Designing a Minibinder for Ribose 5-Phosphate Isomerase B

The target is bacterial ribose 5-phosphate isomerase B, an enzyme that interconverts ribose 5-phosphate and ribulose 5-phosphate.

Target sequence: MKIAIASDHAGFKYKELVKKYLSSKQIEFEDFGTSDEQLCDYPDYIAPAARALQERKVDRLIVLGGSGNGEAIVANRFRGVRCCLCLNVEMARLARMHNDSNAISIGQRLIGEDQLLTIVDTWIDTNFEGGRHARRIAKIDSSALQSSTNSIASSLAKTRN

Starting binder, 89 residues: HNLTEEELAEKEMAEIVKEMEETVRELAQAKKEGKVTDAEAQENLQITLVFAWRLMQLGMSLKEVADIIFDLYDKYGMNEELYKALAQN

Folding the sequences together gives this model.
């Protein structure tokens, strides 16, 4: 498992704490920035990280900011990215179990440092349940991937016609 | 548990094929109950095609995903519904 990680300045401290945690667990990661706490614009760092997940260059994405809202919005603009804002451990568990979350957003100003690593650990280790949740998630992707699914359908029609 | 990249991809493919089969099985069950419209068959196909797209992103060829789709619909007696839904695209 390889994880892309990115933040703006407001999520920088927690990004560095999460990187230390991932290293301690021997989980490979790529840091897309930011590199310090100087004021910056979150799309400049989150978008390249989300693209790496979309292109399957990494398996999962962790984004961090002040509230985490802007980071989640940017990440979810990338088709196939399912970024969940996680304010607590239960949100992280449900993001995996029910939503097949491949990305989470963490708000440094909203989450205590004592909860941070438990949120990340729970999200990494919780399995997707599948079943009815898989079909609901596919409806999201069907709406977003219509041209790709139409191309496959056209090819199938020619194969059997 | 530290799977190789290849082993992780194979596990993900197997899980996706399982979900594709469940999708077709549910349509077949709805047909037995007299509950399948053309719109429902089309929606079921679109869901199946999303799973096919995911398999192709993992490296499966178009021929391989096509074989899986036709085999699944045949297994559950849904060939007519498949061909009708494909014709609507």
């Amino acid at each position: 498992m390889k994880i892309a990680i990115a933040s703006d300045h407001a999520g920088f401290k927690y990004k560095e704490l999460v990187k230390k945690y991932l290293s301690s667990k021997q989980i490979e990661f790529e840091d897309f920035g930011t590199s310090d706490e100087q004021l910056c614009d979150y799309p400049d760092y989150i978008a390249p990280a989300a693209r790496a997940l979309q292109e399957r260059k990494v398996d999962r994405l962790i984004v961090l900011g002040g509230s985490g809202n802007g980071e989640a919005i940017v990440a979810n603009r990338f088709r196939g990215v399912r970024c969940c804002l996680c304010l607590n451990v239960e949100m992280a568990r449900l993001a995996r179990m029910h939503n097949d979350s491949n990305a989470i957003s963490i708000g440094q100003r909203l989450i205590g440092e004592d909860q941070l690593l438990t949120i990340v650990d729970t999200w990494i280790d919780t399995n997707f349940e599948g079943g009815r949740h898989a079909r609901r998630i596919a409806k999201i992707d069907s709406s977003a991937l219509q041209s790709s699914t139409n191309s496959i359908a056209s090819s199938l029609a020619k194969t059997r016609n | 548990h530290n799977l190789t990249e290849e082993e992780l991809a194979e596990k993900e493919m197997a899980e996706i094929v399982k979900e594709m089969e469940e999708t077709v099985r549910e349509l077949a069950q709805a047909k037995k109950e007299g509950k399948v419209t053309d719109a429902e068959a089309q929606e079921n196909l679109q869901i199946t095609l999303v799973f096919a797209w995911r398999l192709m992103q993992l490296g499966m060829s178009l021929k391989e995903v096509a074989d899986i789709i036709f085999d699944l619909y045949d297994k559950y007696g849904m060939n007519e519904e498949l061909y009708k839904a494909l014709a609507q695209n």

The site lies mainly along the target's helical C-terminal region, from A134 to R160, with nearby residues such as R56, D100 and G131 also contributing. All structures here are computed, and every change in binding reflects a model's assessment of the interface rather than a measurement. Each candidate carries a few swaps in the binder and is compared with the reference, the best design so far.

Q: What consequence does R54Y/F70L have for predicted binding to the target?

A: Binding becomes stronger. R54, on binder helix 2, has no steady partner, whereas Y54 lies against target D141 and hydrogen-bonds to it. On helix 3, L70 keeps the contacts of F70 with target L156 and T159 but gives up R160, and binder Y83 loses its hydrogen bond to that arginine. The tyrosine's ring and hydroxyl plausibly outweigh these losses, though neither swap is tested alone. This candidate becomes the reference.

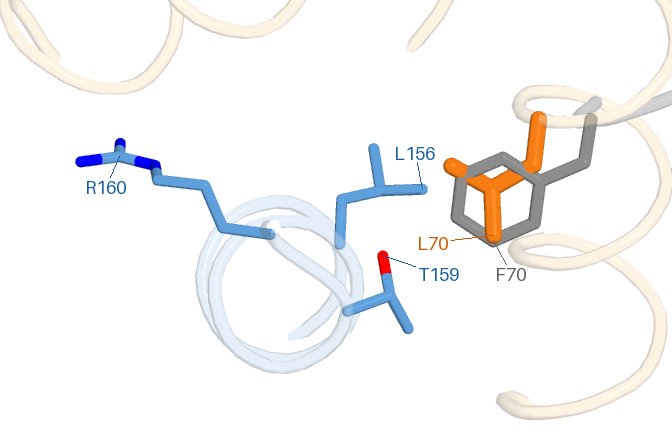
F70L beside target L156, T159 and R160, with the old side chain in gray, the new one in orange and target residues in blue. Each close-up shows one of several predicted models, with close polar atoms joined by dashes; the text goes by what most predictions agree on, which may be fewer bonds.

Q: Does E19Q/A52E weaken predicted binding?

A: Yes, greatly, and the model cannot place the binder reliably. In the reference, E19 on helix 1 hydrogen-bonds to the backbone of target G131 and touches A134, while A52 on helix 2 rests against target I152. Glutamine is a mild change, so the likelier culprit is the larger, charged glutamate next to a nonpolar isoleucine. The reference stays.

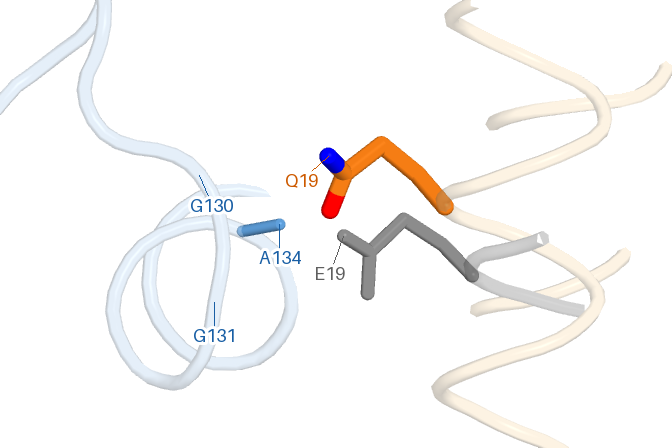
E19Q near target G130, G131 and A134.

Q: Gain, loss or no change in predicted binding from Y54R/L62E/L70Y?

A: Loss, with no trustworthy arrangement of the complex. The candidate removes the tyrosine that bonds to target D141 and puts a charge at binder position 62 on helix 3, where leucine meets target I152 and S155. Either could be costly, and the effect of tyrosine at 70, beside target L156 and T159, cannot be separated from them. None is kept.

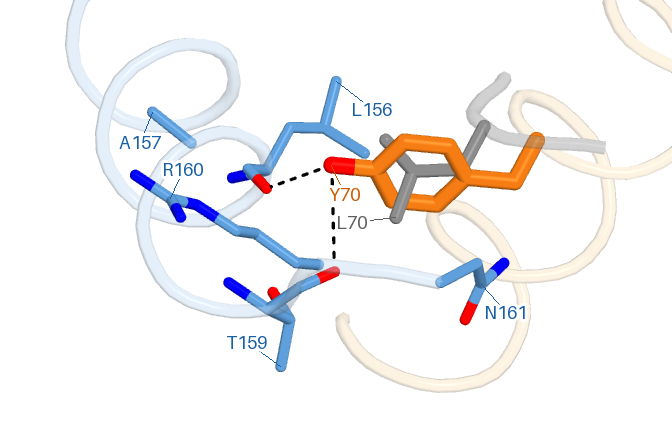
L70Y near target L156, T159 and R160.

Q: Does V50Q/A87I make the binder bind better in the model?

A: No, it binds far worse, and its placement becomes uncertain. V50, on helix 2, nestles among target A138, D141 and S142, while A87 on helix 4 only grazes target R160. A long, polar glutamine probably fits poorly where a compact valine sits, although the bulkier isoleucine may contribute. Both are dropped.

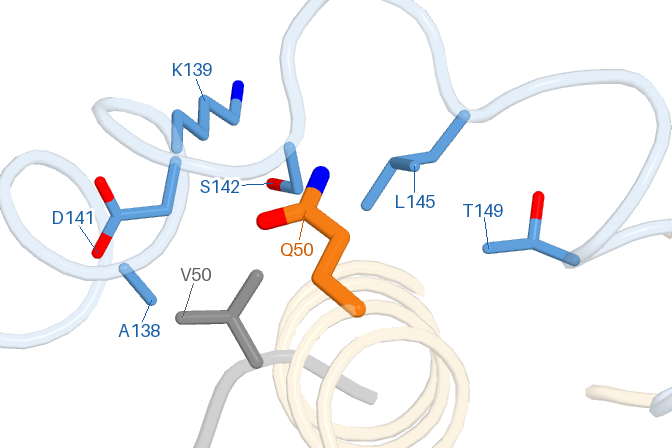
V50Q among target A138, D141 and S142.

Q: What does A52K/A87S do to predicted binding?

A: Binding becomes much weaker, with no dependable model of the complex. The same light contact between binder position 87 and target R160 is altered, and the alanine against target I152 again gives way to a long, charged residue. Since both charges at 52 accompany large losses, size or polarity seems a likelier problem than the sign of the charge. The reference is unchanged.

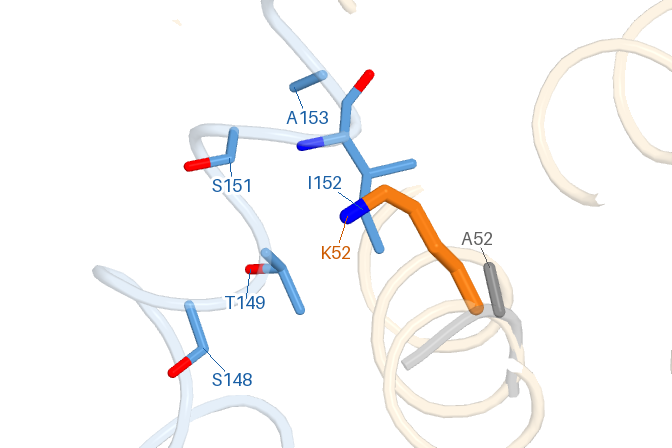
A52K, laid onto the earlier design's pose, near target T149, I152 and A153.

Q: Is L49G/L58Q expected to weaken binding?

A: Yes, severely, and the model no longer settles on a position for the binder. L49, on helix 2, covers target T149, I152 and A153, whereas L58 merely brushes target R56. Glycine removes that nonpolar cover and also tends to destabilize helices, making it the more probable cause. Neither swap is retained.

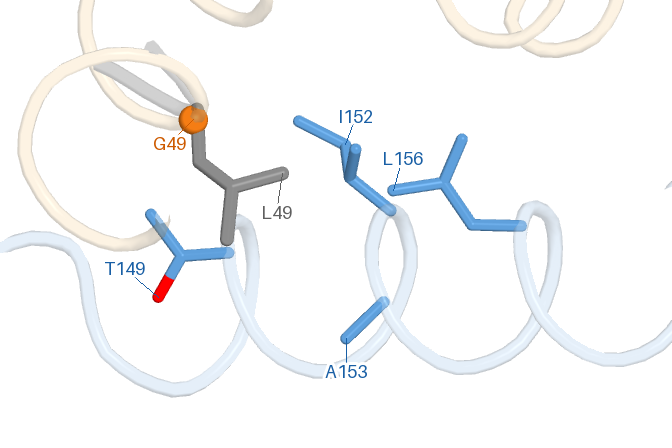
L49G opposite target T149, I152 and A153.

Q: Does E19F/T23E bring a predicted gain, a loss or no change?

A: A gain. F19 gives up the glutamate's hydrogen bond to target G131, but its ring lies against target F128, G130 and A134, a surface well suited to an aromatic group. One turn along helix 1, T23 has no lasting contact, while E23 leans on target R135 and forms a salt bridge with it. Either or both may account for the improvement, and both enter the reference.

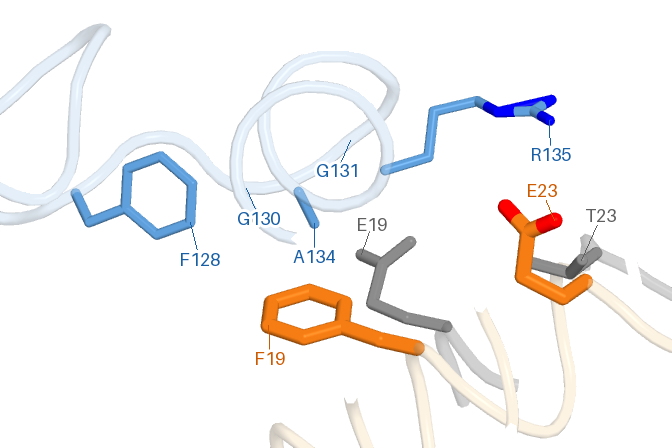
E19F and T23E with target F128, G130, A134 and R135.

Q: Does Q46L/W53D improve predicted binding?

A: No, binding is far worse, and the binder's position is unresolved. Both residues are on helix 2, where Q46 lightly touches target S142, Q146 and T149, and W53 lies on target L145. Aspartate trades a broad ring for a small charge beside that leucine, while L46 cannot hydrogen-bond through its side chain. Both could hurt, and neither is kept.

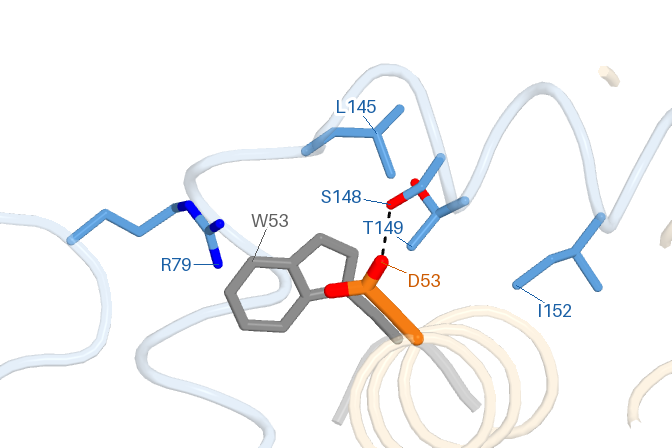
W53D near target L145, S148 and I152.

Q: What consequence does V50T/A52S have for modelled binding?

A: Binding becomes weaker. T50 still meets target A138 and S142 but loses the valine's contact with D141. S52 stays against target I152, and binder A66 loses touch with target L156. Each swap introduces a hydroxyl with little change in size, which suggests that this face of helix 2 prefers nonpolar groups. The reference holds.

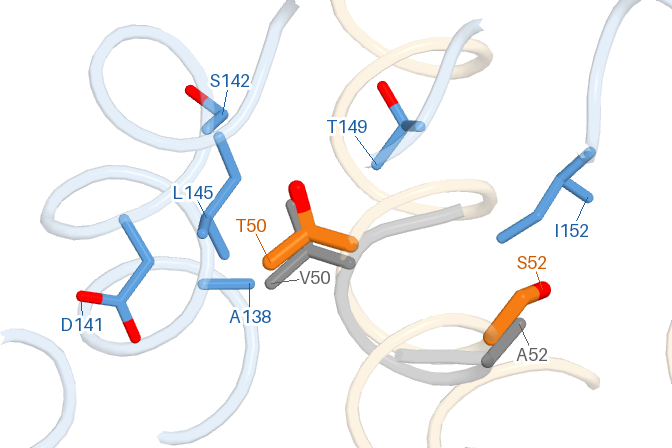
V50T and A52S facing target A138, D141, S142 and I152.

Q: Does A66L/L70Y weaken binding in the prediction?

A: No, it strengthens it. On helix 3, A66 reaches only target L156, while the larger L66 also reaches S155. Y70 keeps the leucine's contacts with target L156 and T159, adds R160, and hydrogen-bonds to the backbone of L156 and R160. The added coverage seems to outweigh the contacts that binder A52 and L62 lose with target I152. L70Y also appears in an earlier losing candidate, so its companions matter. Both swaps are carried forward.

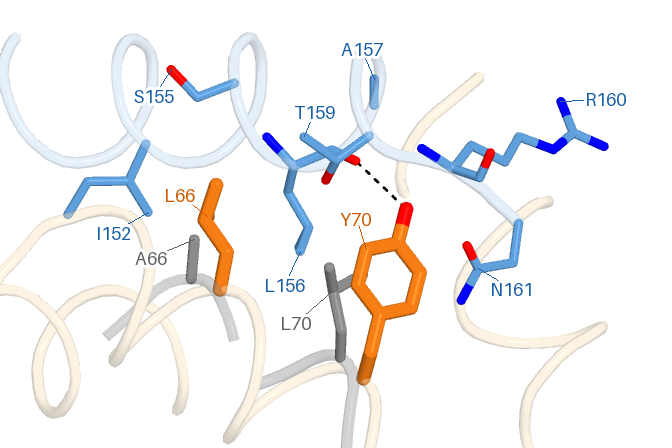
L70Y and A66L along target S155, L156, T159 and R160.

Q: Gain, loss or no change in computed binding from F19R/E22R/L66M?

A: A large loss. R19 keeps target F128 and A134 but loses G130, R22 draws closer to target G131, and M66 adds target T159. Several other contacts appear, while binder E43 stops resting against target K139, so the contacts alone do not explain the drop. Two new positive charges near target R135, one replacing an aromatic ring, may be unfavorable. The reference stays.

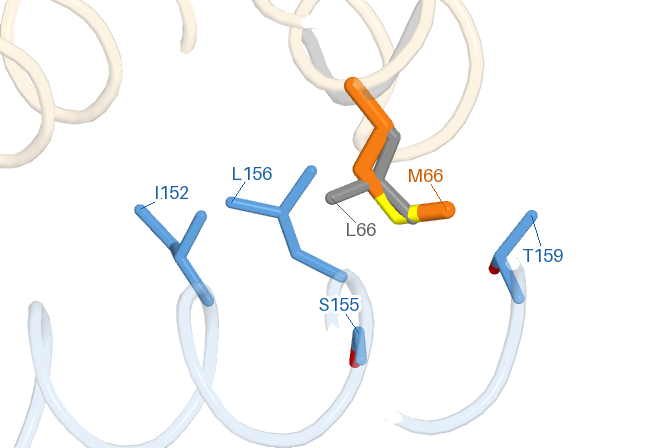
L66M beside target S155, L156 and T159.

Q: Is E43Q/L49F/Y70L predicted to make the binder bind better?

A: No, it binds worse. E43, on helix 2, forms salt bridges with target R135 and K139; neutral Q43 touches K139 but makes neither bridge. F49 keeps the leucine's partners and adds target L156, while L70 loses the tyrosine's backbone hydrogen bonds and its contact with target R160. Lost charge pairing is a reasonable explanation, though the ring at 49 could also fit poorly. All three are discarded.

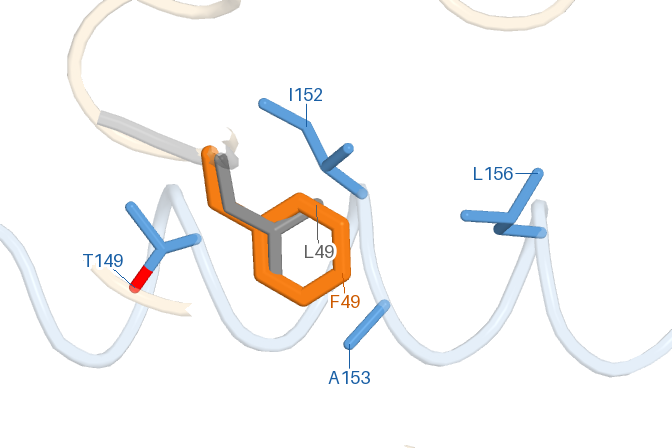
L49F against target T149, I152, A153 and L156.

Q: How does L8A/E12F/E43L affect predicted binding?

A: Binding becomes much weaker, and the modelled complex is unreliable. On helix 1, L8 only skims target D59, but E12 forms a salt bridge with target R56. Making both E12 and E43 nonpolar removes the acidic partners they offer to target R56, R135 and K139, which probably explains much of the loss. The reference stands.

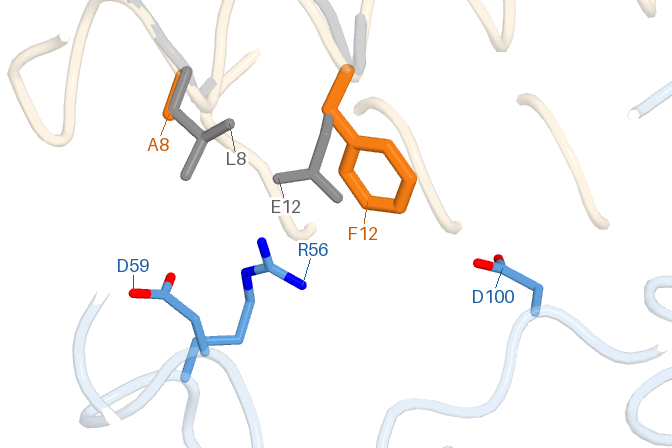
E12F and L8A, laid onto the earlier design's pose, near target R56, D59 and D100.

Q: Does E12R/W53Y/Q57E weaken modelled binding?

A: No, it strengthens it. R12 exchanges the salt bridge with target R56 for one with target D100, despite coming close to the like charge of target R82. Y53 preserves an aromatic ring on target L145 and adds S148. At binder position 57, a glancing contact with target R56 becomes a backbone hydrogen bond, while binder Y70 loses target T159. The credit cannot be divided, and all three swaps join the reference.

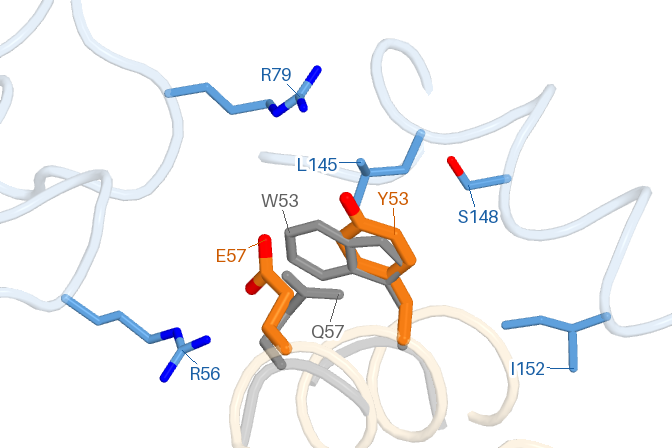
W53Y and Q57E with target R56, L145 and S148.

Q: Is the prediction for E43D/T48I/L49M a gain, a loss or no change?

A: A large loss. The shorter D43 keeps both salt bridges but no longer rests against target K139. Binder position 48 has no steady target contact before or after, and M49 meets the same target T149, I152 and A153 as leucine. These small differences leave the drop largely unexplained. None of the swaps is kept.

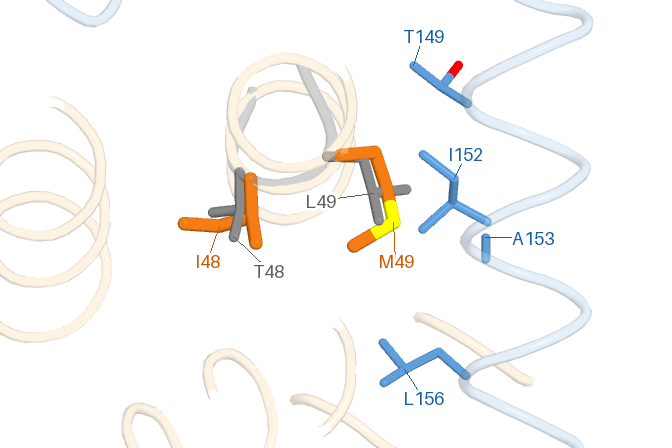
L49M and T48I near target T149, I152 and A153.

Q: Does T48I/L49M make predicted binding better?

A: No, it is again far worse, so the loss does not require E43D. M49 retains its partners and I48 still has none, but binder Q46 loses a hydrogen bond to target S142, and binder I47 loses target K139. The pair may subtly disturb how helix 2 sits. The reference remains.

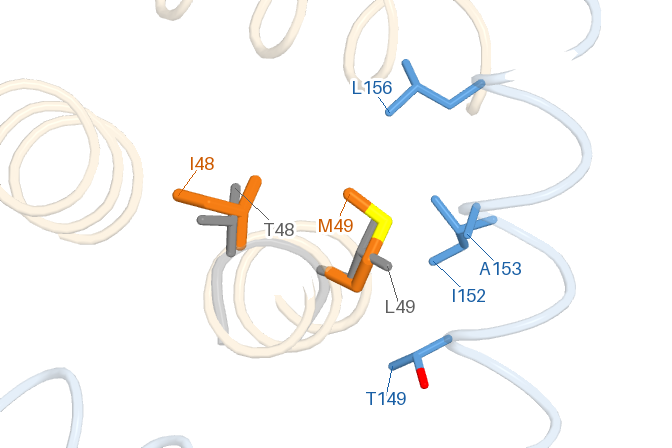
L49M and T48I opposite target T149, I152, A153 and L156.

Q: What consequence does L49M/N79S have for expected binding?

A: Binding becomes weaker, though less so than with T48I/L49M. Binder position 79, on helix 4, has no steady target contact either way. M49 keeps the same partners and a few contacts appear elsewhere, so the contacts offer no explanation. Methionine is common to three losses, suggesting that branched leucine fits better than a flexible chain, with T48I perhaps adding a penalty. Both swaps are set aside.

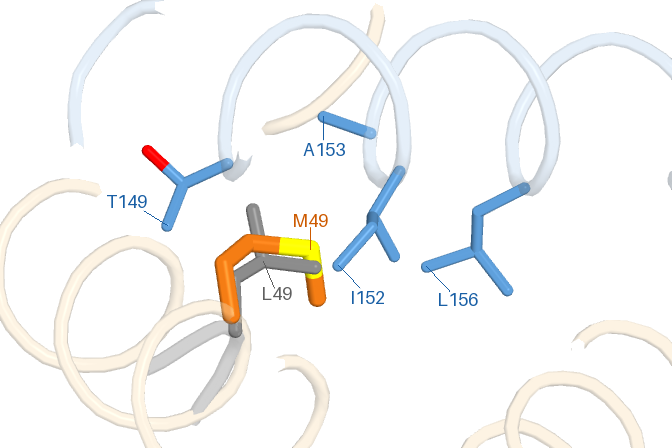
L49M beside target T149, I152 and A153.

Q: Does I47V/Y70L weaken predicted binding?

A: No, binding looks about the same. V47, on helix 2, meets target R135 and K139 just as isoleucine does. L70 loses target R160 and the backbone hydrogen bond to L156 but picks up T159. Binder L82 now touches target L156 and binder Y83 bonds to target T159, perhaps compensating. Tyrosine at 70 thus appears dispensable here, but the reference stays.

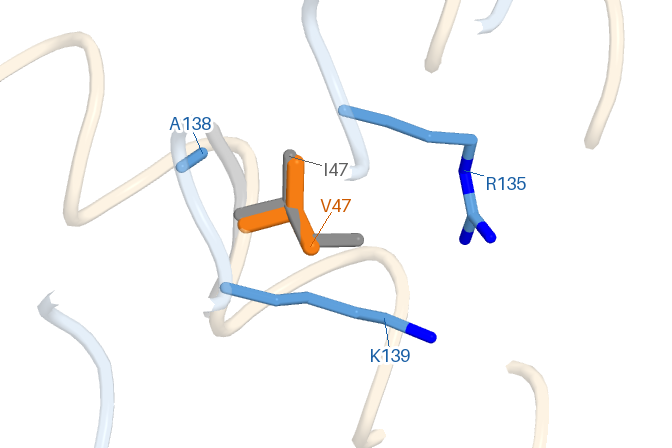
I47V near target R135, A138 and K139.

The best design overall is the one completed by E12R/W53Y/Q57E. Relative to the start it carries E12R/E19F/T23E/W53Y/R54Y/Q57E/A66L/F70Y, and it is predicted to bind far better, with a confidently modelled interface.

Final sequence: HNLTEEELAEKRMAEIVKFMEEEVRELAQAKKEGKVTDAEAQENLQITLVFAYYLMELGMSLKEVLDIIYDLYDKYGMNEELYKALAQN

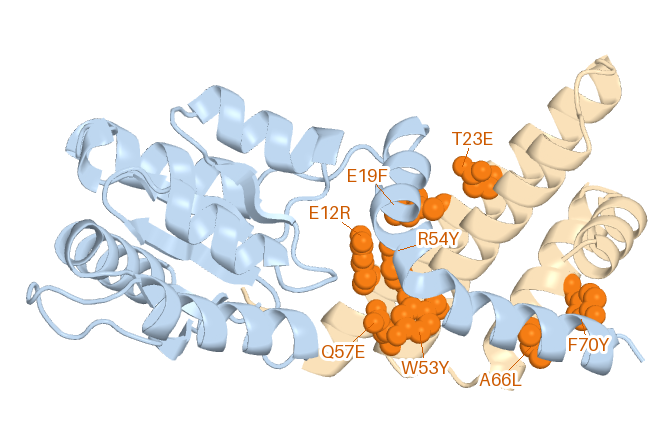
The whole final complex, with the target in pale blue, the binder in pale orange and side chains that differ from the start as orange spheres.

Although the swaps are only tested in groups, the predictions favor a nonpolar center on binder helix 2: leucine at 49 against target T149, I152 and A153, valine at 50 against target A138 and S142, and a small alanine at 52. They favor aromatic rings at binder 19 by target F128 and at 53 by target L145, plus tyrosine at 54 to bond with target D141. Target L156 is best covered by leucine at binder 66, with tyrosine or leucine at 70.

Around that center, the predictions favor matched charges: glutamates at binder 23 and 43 for target R135 and K139, and arginine at 12 for target D100, together with E57 by target R56. They argue against polar or charged residues at binder 50 and 52, aspartate at 53, glycine or methionine at 49, arginines at 19 and 22, and removing the charge at 43.